# Fitting a nanobody loop to an arthropod guanine nucleotide exchange factor

The site on this arthropod guanine nucleotide exchange factor posed two chemical problems at once. A strand offered backbone groups that needed precisely aligned hydrogen-bond partners, while the surrounding surface mixed hydrophobic side chains with charged ones. All structures and binding effects described here were inferred by computation, not observed in experiments.

Target sequence: MEVLEATDMPLAGKMQVDPVCHREFVRWQEKPCVDNREDLFVARLYREDVLPCLHFPNSHLAAQVLRAIEENCITIEAVTAANPFPRRCSLLEASRVCQYRMRLGDSGAPWHHISQLCRNRITSVCDLFCYLRYIQQGLVRSSLQEMYWEVMRRRRSVALARLGLPSC

Starting nanobody: EVQLVESGGGLVQAGGSLRLSCAASGFSIEGSDVTWYRQAPGKEREWVAAIDFKGSTNYADSVKGRFTISRDNSKNTVYLQMNSLKPEDTAVYYCNVLTSPLESPRFSYWGQGTQVTVSS

Predicted structure:
């Protein structure tokens, strides 16, 4: 017996579903594994969002940032100086006001000074991975549709951070 | 808005007691690692006591048996009970919060410090 699916509500202009991306997400969340980079959904996130957002002039340090995000061992701390002096941003290899420092590992790892924009880009990618890990751990009680749109909102935040634009 | 506010410091005679508080707002202290540090004039900041996200506690040798760290999640506050105080305990005491290891990134927050002065 075939069941006819009737979708007569107009979704154009508000929230259209990309059918390829949605199908990939549905398949991924059935057996979620953030580490499986061969998965079509995970590969899409890396290709379209993660790698472009973490593409910094200091490519060696950028690779360390990605690894630290994947291993969930990145720590960020505001610099406490009352009037921060411009200094070399480790990721941009350029003089910037560096309001933050990041540590890529345990408490013995060195600190790197980074600008606000670098911090925003890193944090947006972290937020995306964090939500995917919560799905993987079975900690998300949302419906499939709600999970999909929350992932898309976090992907949007990654894209905005890459462009230097505010999220929300 | 995230804030950590230390309180409870003051002037006390040797052998006395003080209870320091580290009150968090804008985030939950539950599931965080909280560490007390202290810094005496002209010296480097030193680790004093810690309570991890599971409630396990550790102390520096110089304070074992005299200091007790505890957490009250309902008040979003961590305490440092300091007994049998000595002049060498004189310092500015800072609390540091490292957010849950289940979150990414982990953020490190510092309070502004509270002065403890132990007179002989």
């Amino acid at each position: 017996m075939e069941v006819l699916e009737a979708t007569d509500m107009p979704l154009a202009g508000k929230m259209q579903v990309d059918p390829v991306c949605h199908r990939e997400f549905v398949r991924w969340q059935e057996k979620p594994c953030v580490d499986n980079r061969e998965d079509l959904f995970v590969a899409r996130l890396y290709r379209e969002d993660v790698l472009p957002c973490l593409h910094f002039p200091n490519s060696h340090l950028a690779a360390q940032v990605l690894r630290a995000i994947e291993e969930n061992c990145i720590t960020i701390e505001a610099v406490t100086a009352a009037n921060p002096f411009p200094r070399r941003c480790s990721l941009l290899e350029a003089s910037r006001v560096c309001q933050y420092r990041m540590r890529l590992g345990d408490s013995g790892a060195p600190w790197h000074h980074i600008s606000q924009l670098c911090r925003n880009r890193i944090t947006s990618v972290c937020d995306l991975f964090c939500y995917l890990r919560y799905i993987q751990q079975g900690l998300v009680r949302s419906s499939l549709q709600e999970m999909y749109w929350e992932v898309m909102r976090r992907r949007r935040s990654v894209a905005l951070a890459r462009l230097g634009l505010p999220s929300c | 808005e995230v804030q950590l506010v230390e309180s409870g410091g003051g002037l006390v005679q040797a052998g006395g007691s003080l209870r320091l508080s580290c009150a968090a707002s804008g985030f939950s202290i539950e599931g965080s690692d909280v560490t007390w540090y202290r810094q005496a004039p002209g010296k480097e900041r030193e680790w004093v006591a810690a309570i991890d996200f599971k409630g396990s506690t550790n102390y520096a040798d110089s304070v074992k048996g005299r200091f007790t760290i505890s957490r009250d999640n309902s008040k979003n506050t961590v305490y440092l009970q300091m007994n049998s105080l000595k002049p060498e305990d004189t310092a500015v005491y800072y609390c540091n919060v490292l957010t849950s290891p289940l979150e990414s990134p982990r953020f490190s927050y510092w309070g502004q410090g509270t002065q403890v002065t132990v007179s002989s």

Residues are numbered sequentially along each chain, not by an antibody scheme, and belong to the nanobody unless labelled as the target's.

The starting design, which served as the first baseline, met the target mainly through CDR3. The backbone of R106 paired with target I74 and I76, and that of S108 with target I76. P105 rested against target I74, I76, T123 and C126, and F107 against target I76 and R119. At one end, P101 and S104 hydrogen-bonded to target N72; at the other, S108 and framework W110 did so to target E77.

1. The E103Y/P105D mutant was expected to be a far weaker binder than the baseline. It could not be placed reliably on the target. E103 had only grazed the surface, so the likelier cause was the replacement of a well-packed proline with a carboxylate, which is costly to bury beside isoleucines.

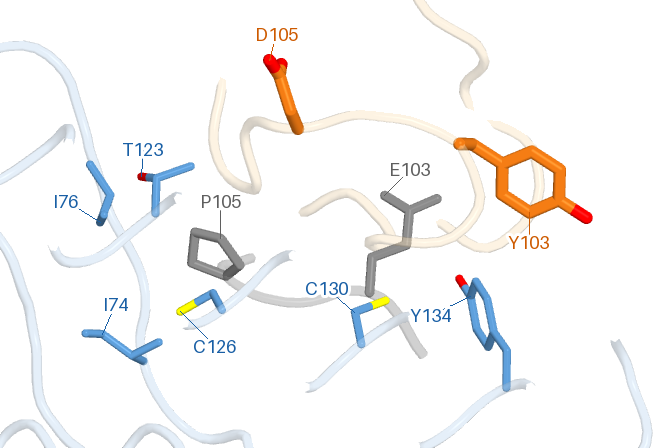
P105D/E103Y on the baseline pose, with old side chains gray, new ones orange and target residues, including I74, I76 and C126, blue. Dashes in these pictures mark polar contacts in a single prediction; the description keeps to bonds found in a majority of the models.

2. With P101R/S104A, predicted binding was about the same, and the baseline was kept. Both positions lost their hydrogen bonds to target N72 and retained only light contact. Those bonds may have been worth little, as is common where water can substitute.

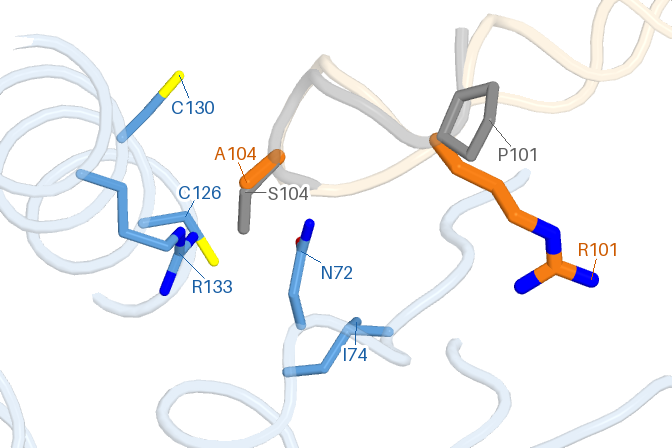
S104A/P101R near target N72, C126 and R133.

3. S104W/R106G was expected to give a much weaker binder. No dependable binding geometry emerged. Tryptophan may have been too large for the space beside target N72, while glycine may have loosened the backbone that had paired with target I74 and I76.

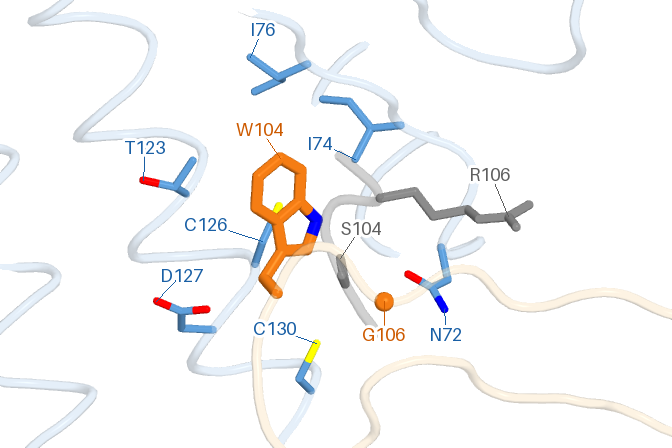
S104W/R106G beside target N72, I74, I76 and C126.

4. Combining T99S/E103S/P105L/S108A also produced a far weaker predicted binder. Its position on the target was uncertain. T99 and E103 had made little or no contact, which pointed to the other mutations: leucine removed the constraining proline ring, and alanine removed the hydroxyl suited to bonding with target E77.

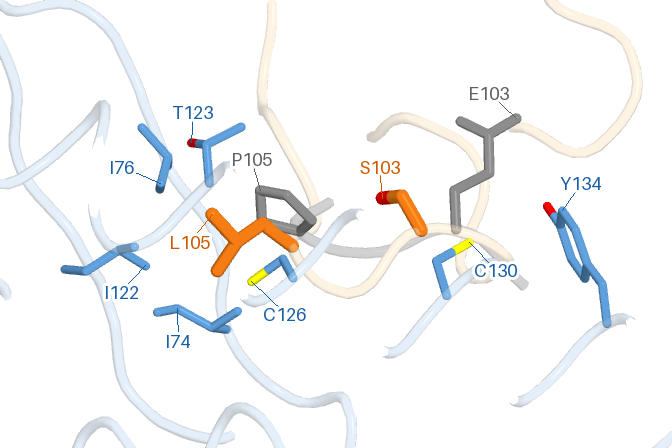
P105L and E103S on the baseline pose, with target I74, I76, T123 and C126.

5. The L98E/S104L mutant was expected to be a stronger binder and became the baseline. L98 had only brushed target T75, whereas E98 formed a salt bridge with target R103. L104 traded the serine's hydrogen bond for packing against target I69, N72 and C126. Nearby, R106 gained contact with target T75, and F107 lost contact with target R119. Both charge pairing and hydrophobic burial plausibly helped, but their shares could not be separated.

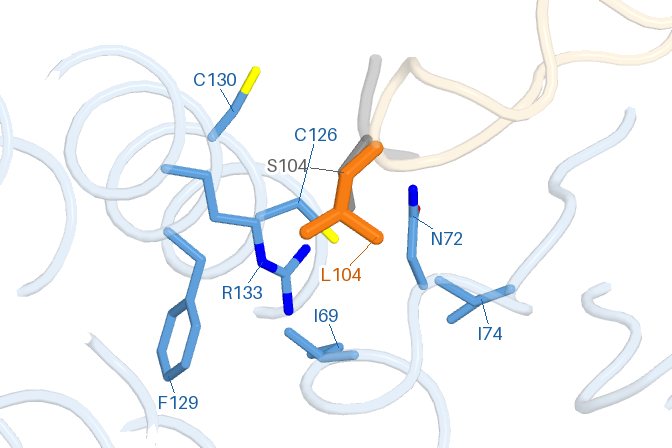
S104L among target I69, N72, C126 and F129.

6. L104H/R106Q/F107Y/S108D was predicted to bind far more weakly than the new baseline. No convincing complex formed. Histidine put a polar ring where leucine had packed, and aspartate at 108 would have faced the like charge of target E77. Either could have contributed.

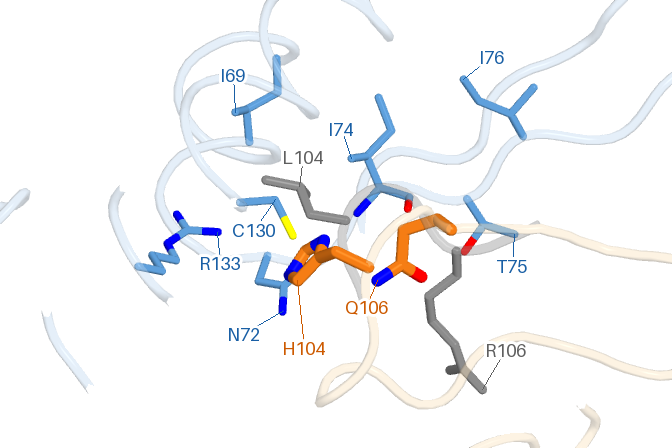
R106Q and L104H on the baseline pose, near target I69, N72, T75 and I76.

7. A much weaker binder was also expected from P105M/F107D. The mutant had no well-defined placement. Both original residues had covered target I76, and a flexible methionine and a charged aspartate were probably poor substitutes for two nonpolar rings.

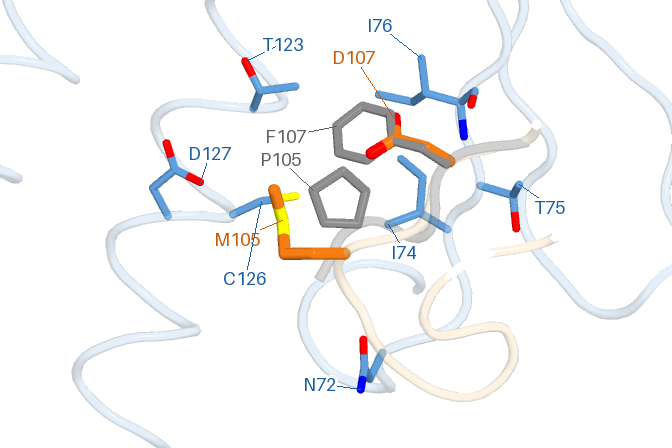
P105M/F107D overlaid on the baseline pose, with target I74, I76 and T123.

8. L102I/L104M left expected binding essentially unchanged and was not carried forward. L102 had merely skimmed target N72, whereas I102 packed against target Y134 and made a backbone hydrogen bond to it. M104 kept leucine's partners and added target I74, F129 and R133. The contacts did not explain why this broader interface brought no gain.

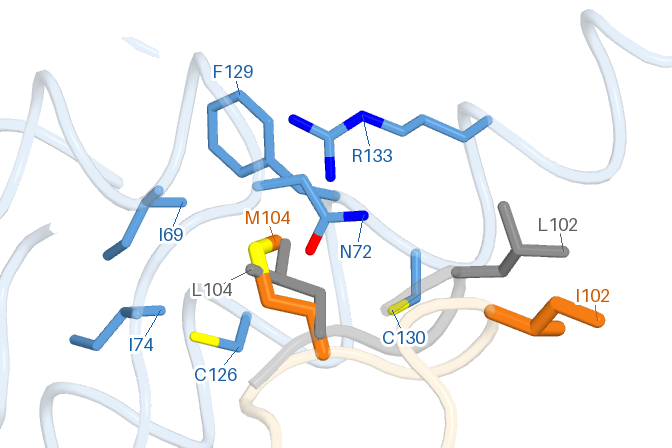
L104M/L102I near target I69, I74, F129 and R133.

9. E30R/N58K/P101R/F107Y was expected to be a stronger binder, and all four mutations entered the baseline. Positions 30 in CDR1 and 58 in CDR2 had no persistent target contact before or after. R101 kept the backbone hydrogen bond to target N72, and Y107 lay against target I76 as phenylalanine had. The nanobody became more positively charged, but no new contact accounted for the improvement.

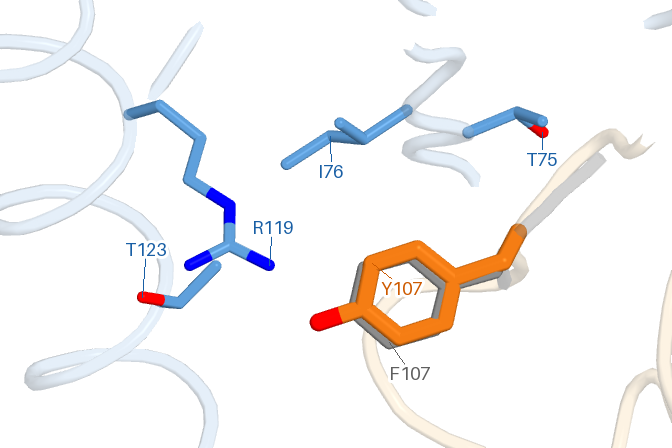
F107Y beside target T75, I76, R119 and T123.

10. L102N/Y107W gave a stronger predicted binder again and replaced the baseline. Position 102 still touched target N72 only lightly. W107, however, extended beyond target I76 to reach target Y100, R119 and T123. Its broad indole ring probably covered this surface better than tyrosine did, although the mutation was not tested alone.

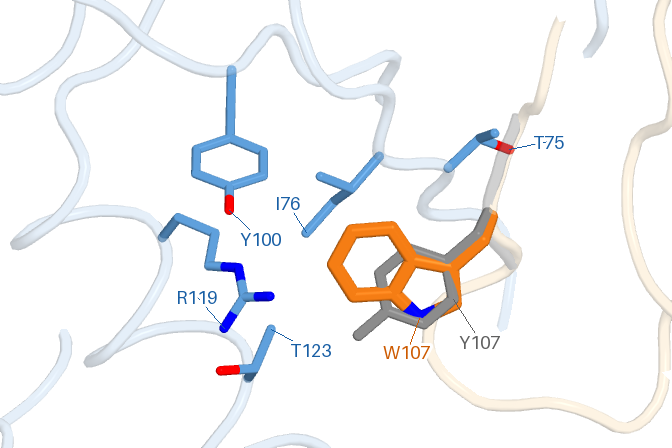
Y107W among target I76, Y100, R119 and T123.

11. The N96S/L104D mutant was expected to be a far weaker binder. It found no reliable position on the target. N96 had made only glancing contact with target E77, so the more plausible cause was the charge introduced where leucine had lain against target I69 and C126.

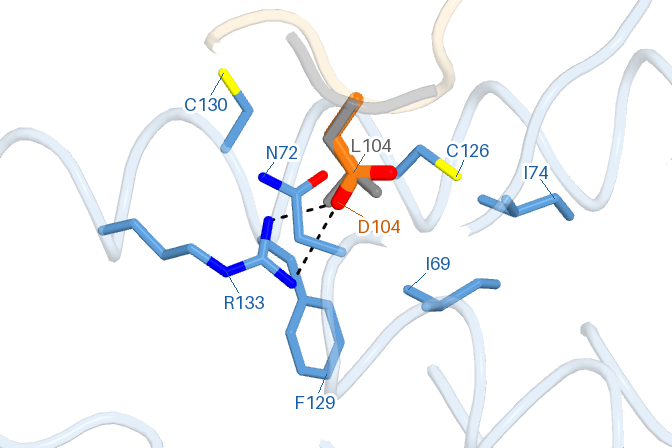
L104D near target I69, N72, C126 and F129.

12. L104S/W107F, which restored two starting residues, was expected to be a weaker binder. S104 recovered its hydrogen bond to target N72 but lost leucine's packing. F107 retained target I76 while giving up target Y100, R119 and T123. This supported the value of the larger hydrophobic pair, without showing which member mattered more.

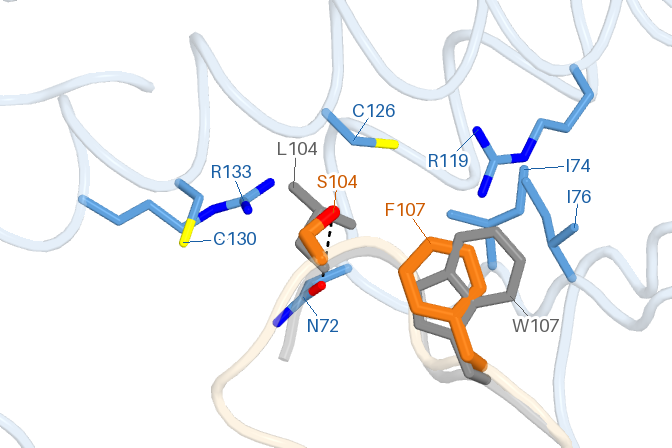
L104S/W107F with target N72, I76, R119 and C126.

13. For N96Y/L104D, predicted binding fell far below the baseline. The complex was again poorly defined. Aspartate at 104 had now fared badly alongside both a small and a large residue at 96, strengthening the inference that the patch around target I69 disfavored a carboxylate.

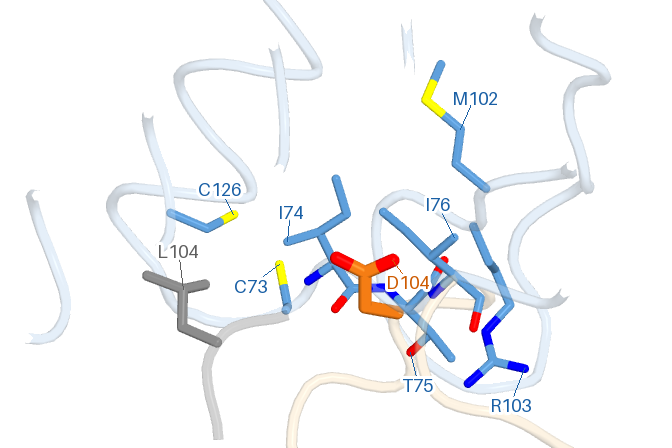
L104D on the baseline pose, with target I74, I76 and C126.

14. N96Q/R101L/L104A/P105V was expected to yield a much weaker binder. No trustworthy arrangement was found. Alanine had been an acceptable substitute for serine in mutant 2, but was probably too short to reproduce leucine's packing. Valine remained nonpolar yet lacked proline's ring, suggesting that hydrophobicity alone was insufficient beside target I74 and I76.

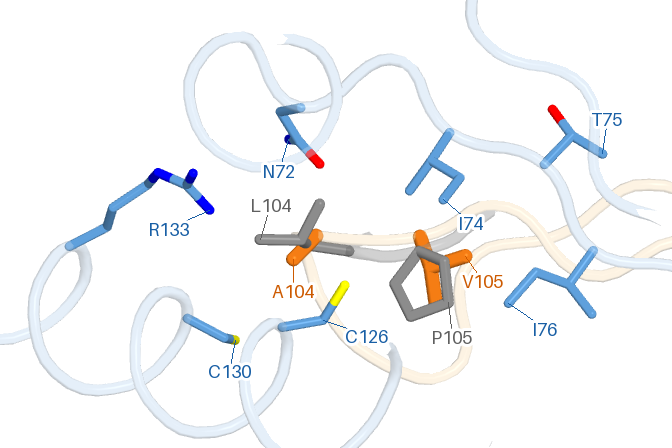
L104A and P105V near target N72, I74, I76 and C126.

15. The N96R/E103D/L104H/R106F mutant was likewise a far weaker predicted binder. Its binding geometry was unresolved. R106 had sat near the like charge of target R103, but any relief from removing it was apparently outweighed. Histidine at 104 was again a suspect, though four simultaneous mutations prevented a firm assignment.

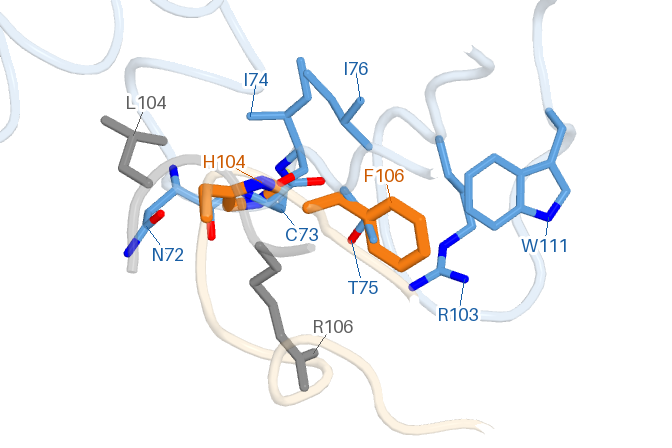
L104H and R106F on the baseline pose, beside target N72, T75, R103 and W111.

16. P105S/S108F was expected to be a much weaker binder, so the baseline stood. The mutant could not be positioned with confidence. Serine offered less nonpolar surface and rigidity than proline, while phenylalanine put bulk where a small hydroxyl had met target E77. Both ends of the paired segment may have suffered.

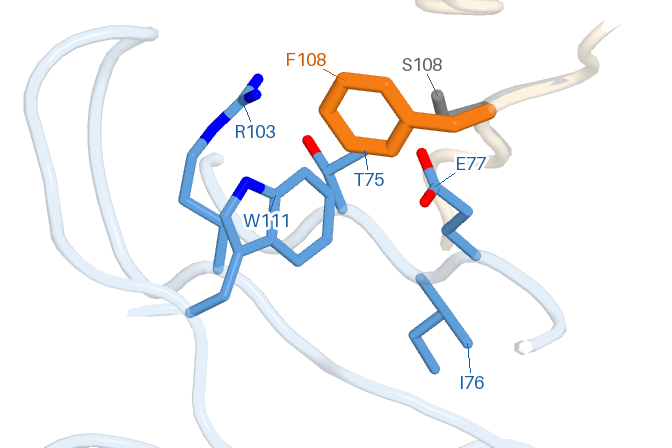
S108F on the baseline pose, near target T75, E77 and R103.

The best design was mutant 10, which carried E30R/N58K/L98E/P101R/L102N/S104L/F107W relative to the start. It was expected to be a far stronger binder than the starting nanobody, and its interface was modelled with confidence.

Final sequence: EVQLVESGGGLVQAGGSLRLSCAASGFSIRGSDVTWYRQAPGKEREWVAAIDFKGSTKYADSVKGRFTISRDNSKNTVYLQMNSLKPEDTAVYYCNVETSRNELPRWSYWGQGTQVTVSS

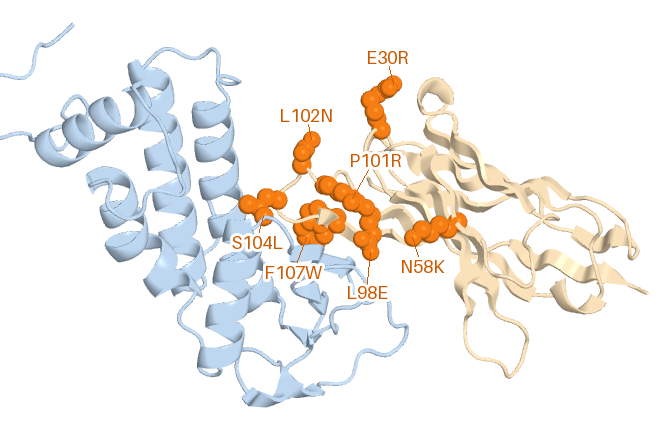
The final complex, with the target pale blue, the nanobody pale orange and side chains that differ from the start as orange spheres.

The predictions favored a CDR3 whose backbone at 106 and 108 paired with the target strand at I74 and I76, supported by three hydrophobic side chains. These were leucine or methionine at 104 against target I69 and C126, proline at 105 against target I74 and I76, and an aromatic residue at 107, preferably tryptophan reaching target Y100, R119 and T123. Polar partners completed the edges: glutamate at 98 for target R103, and serine at 108 with tryptophan at 110 for target E77.

The predictions disfavored mutants that replaced P105, R106 or S108, put aspartate at 104 or 107, or put histidine or tryptophan at 104. Because each of these mutations came with others, the individual warnings remained inferences. Together they argued for preserving the shape of the paired backbone and keeping charge out of the hydrophobic patch beside it.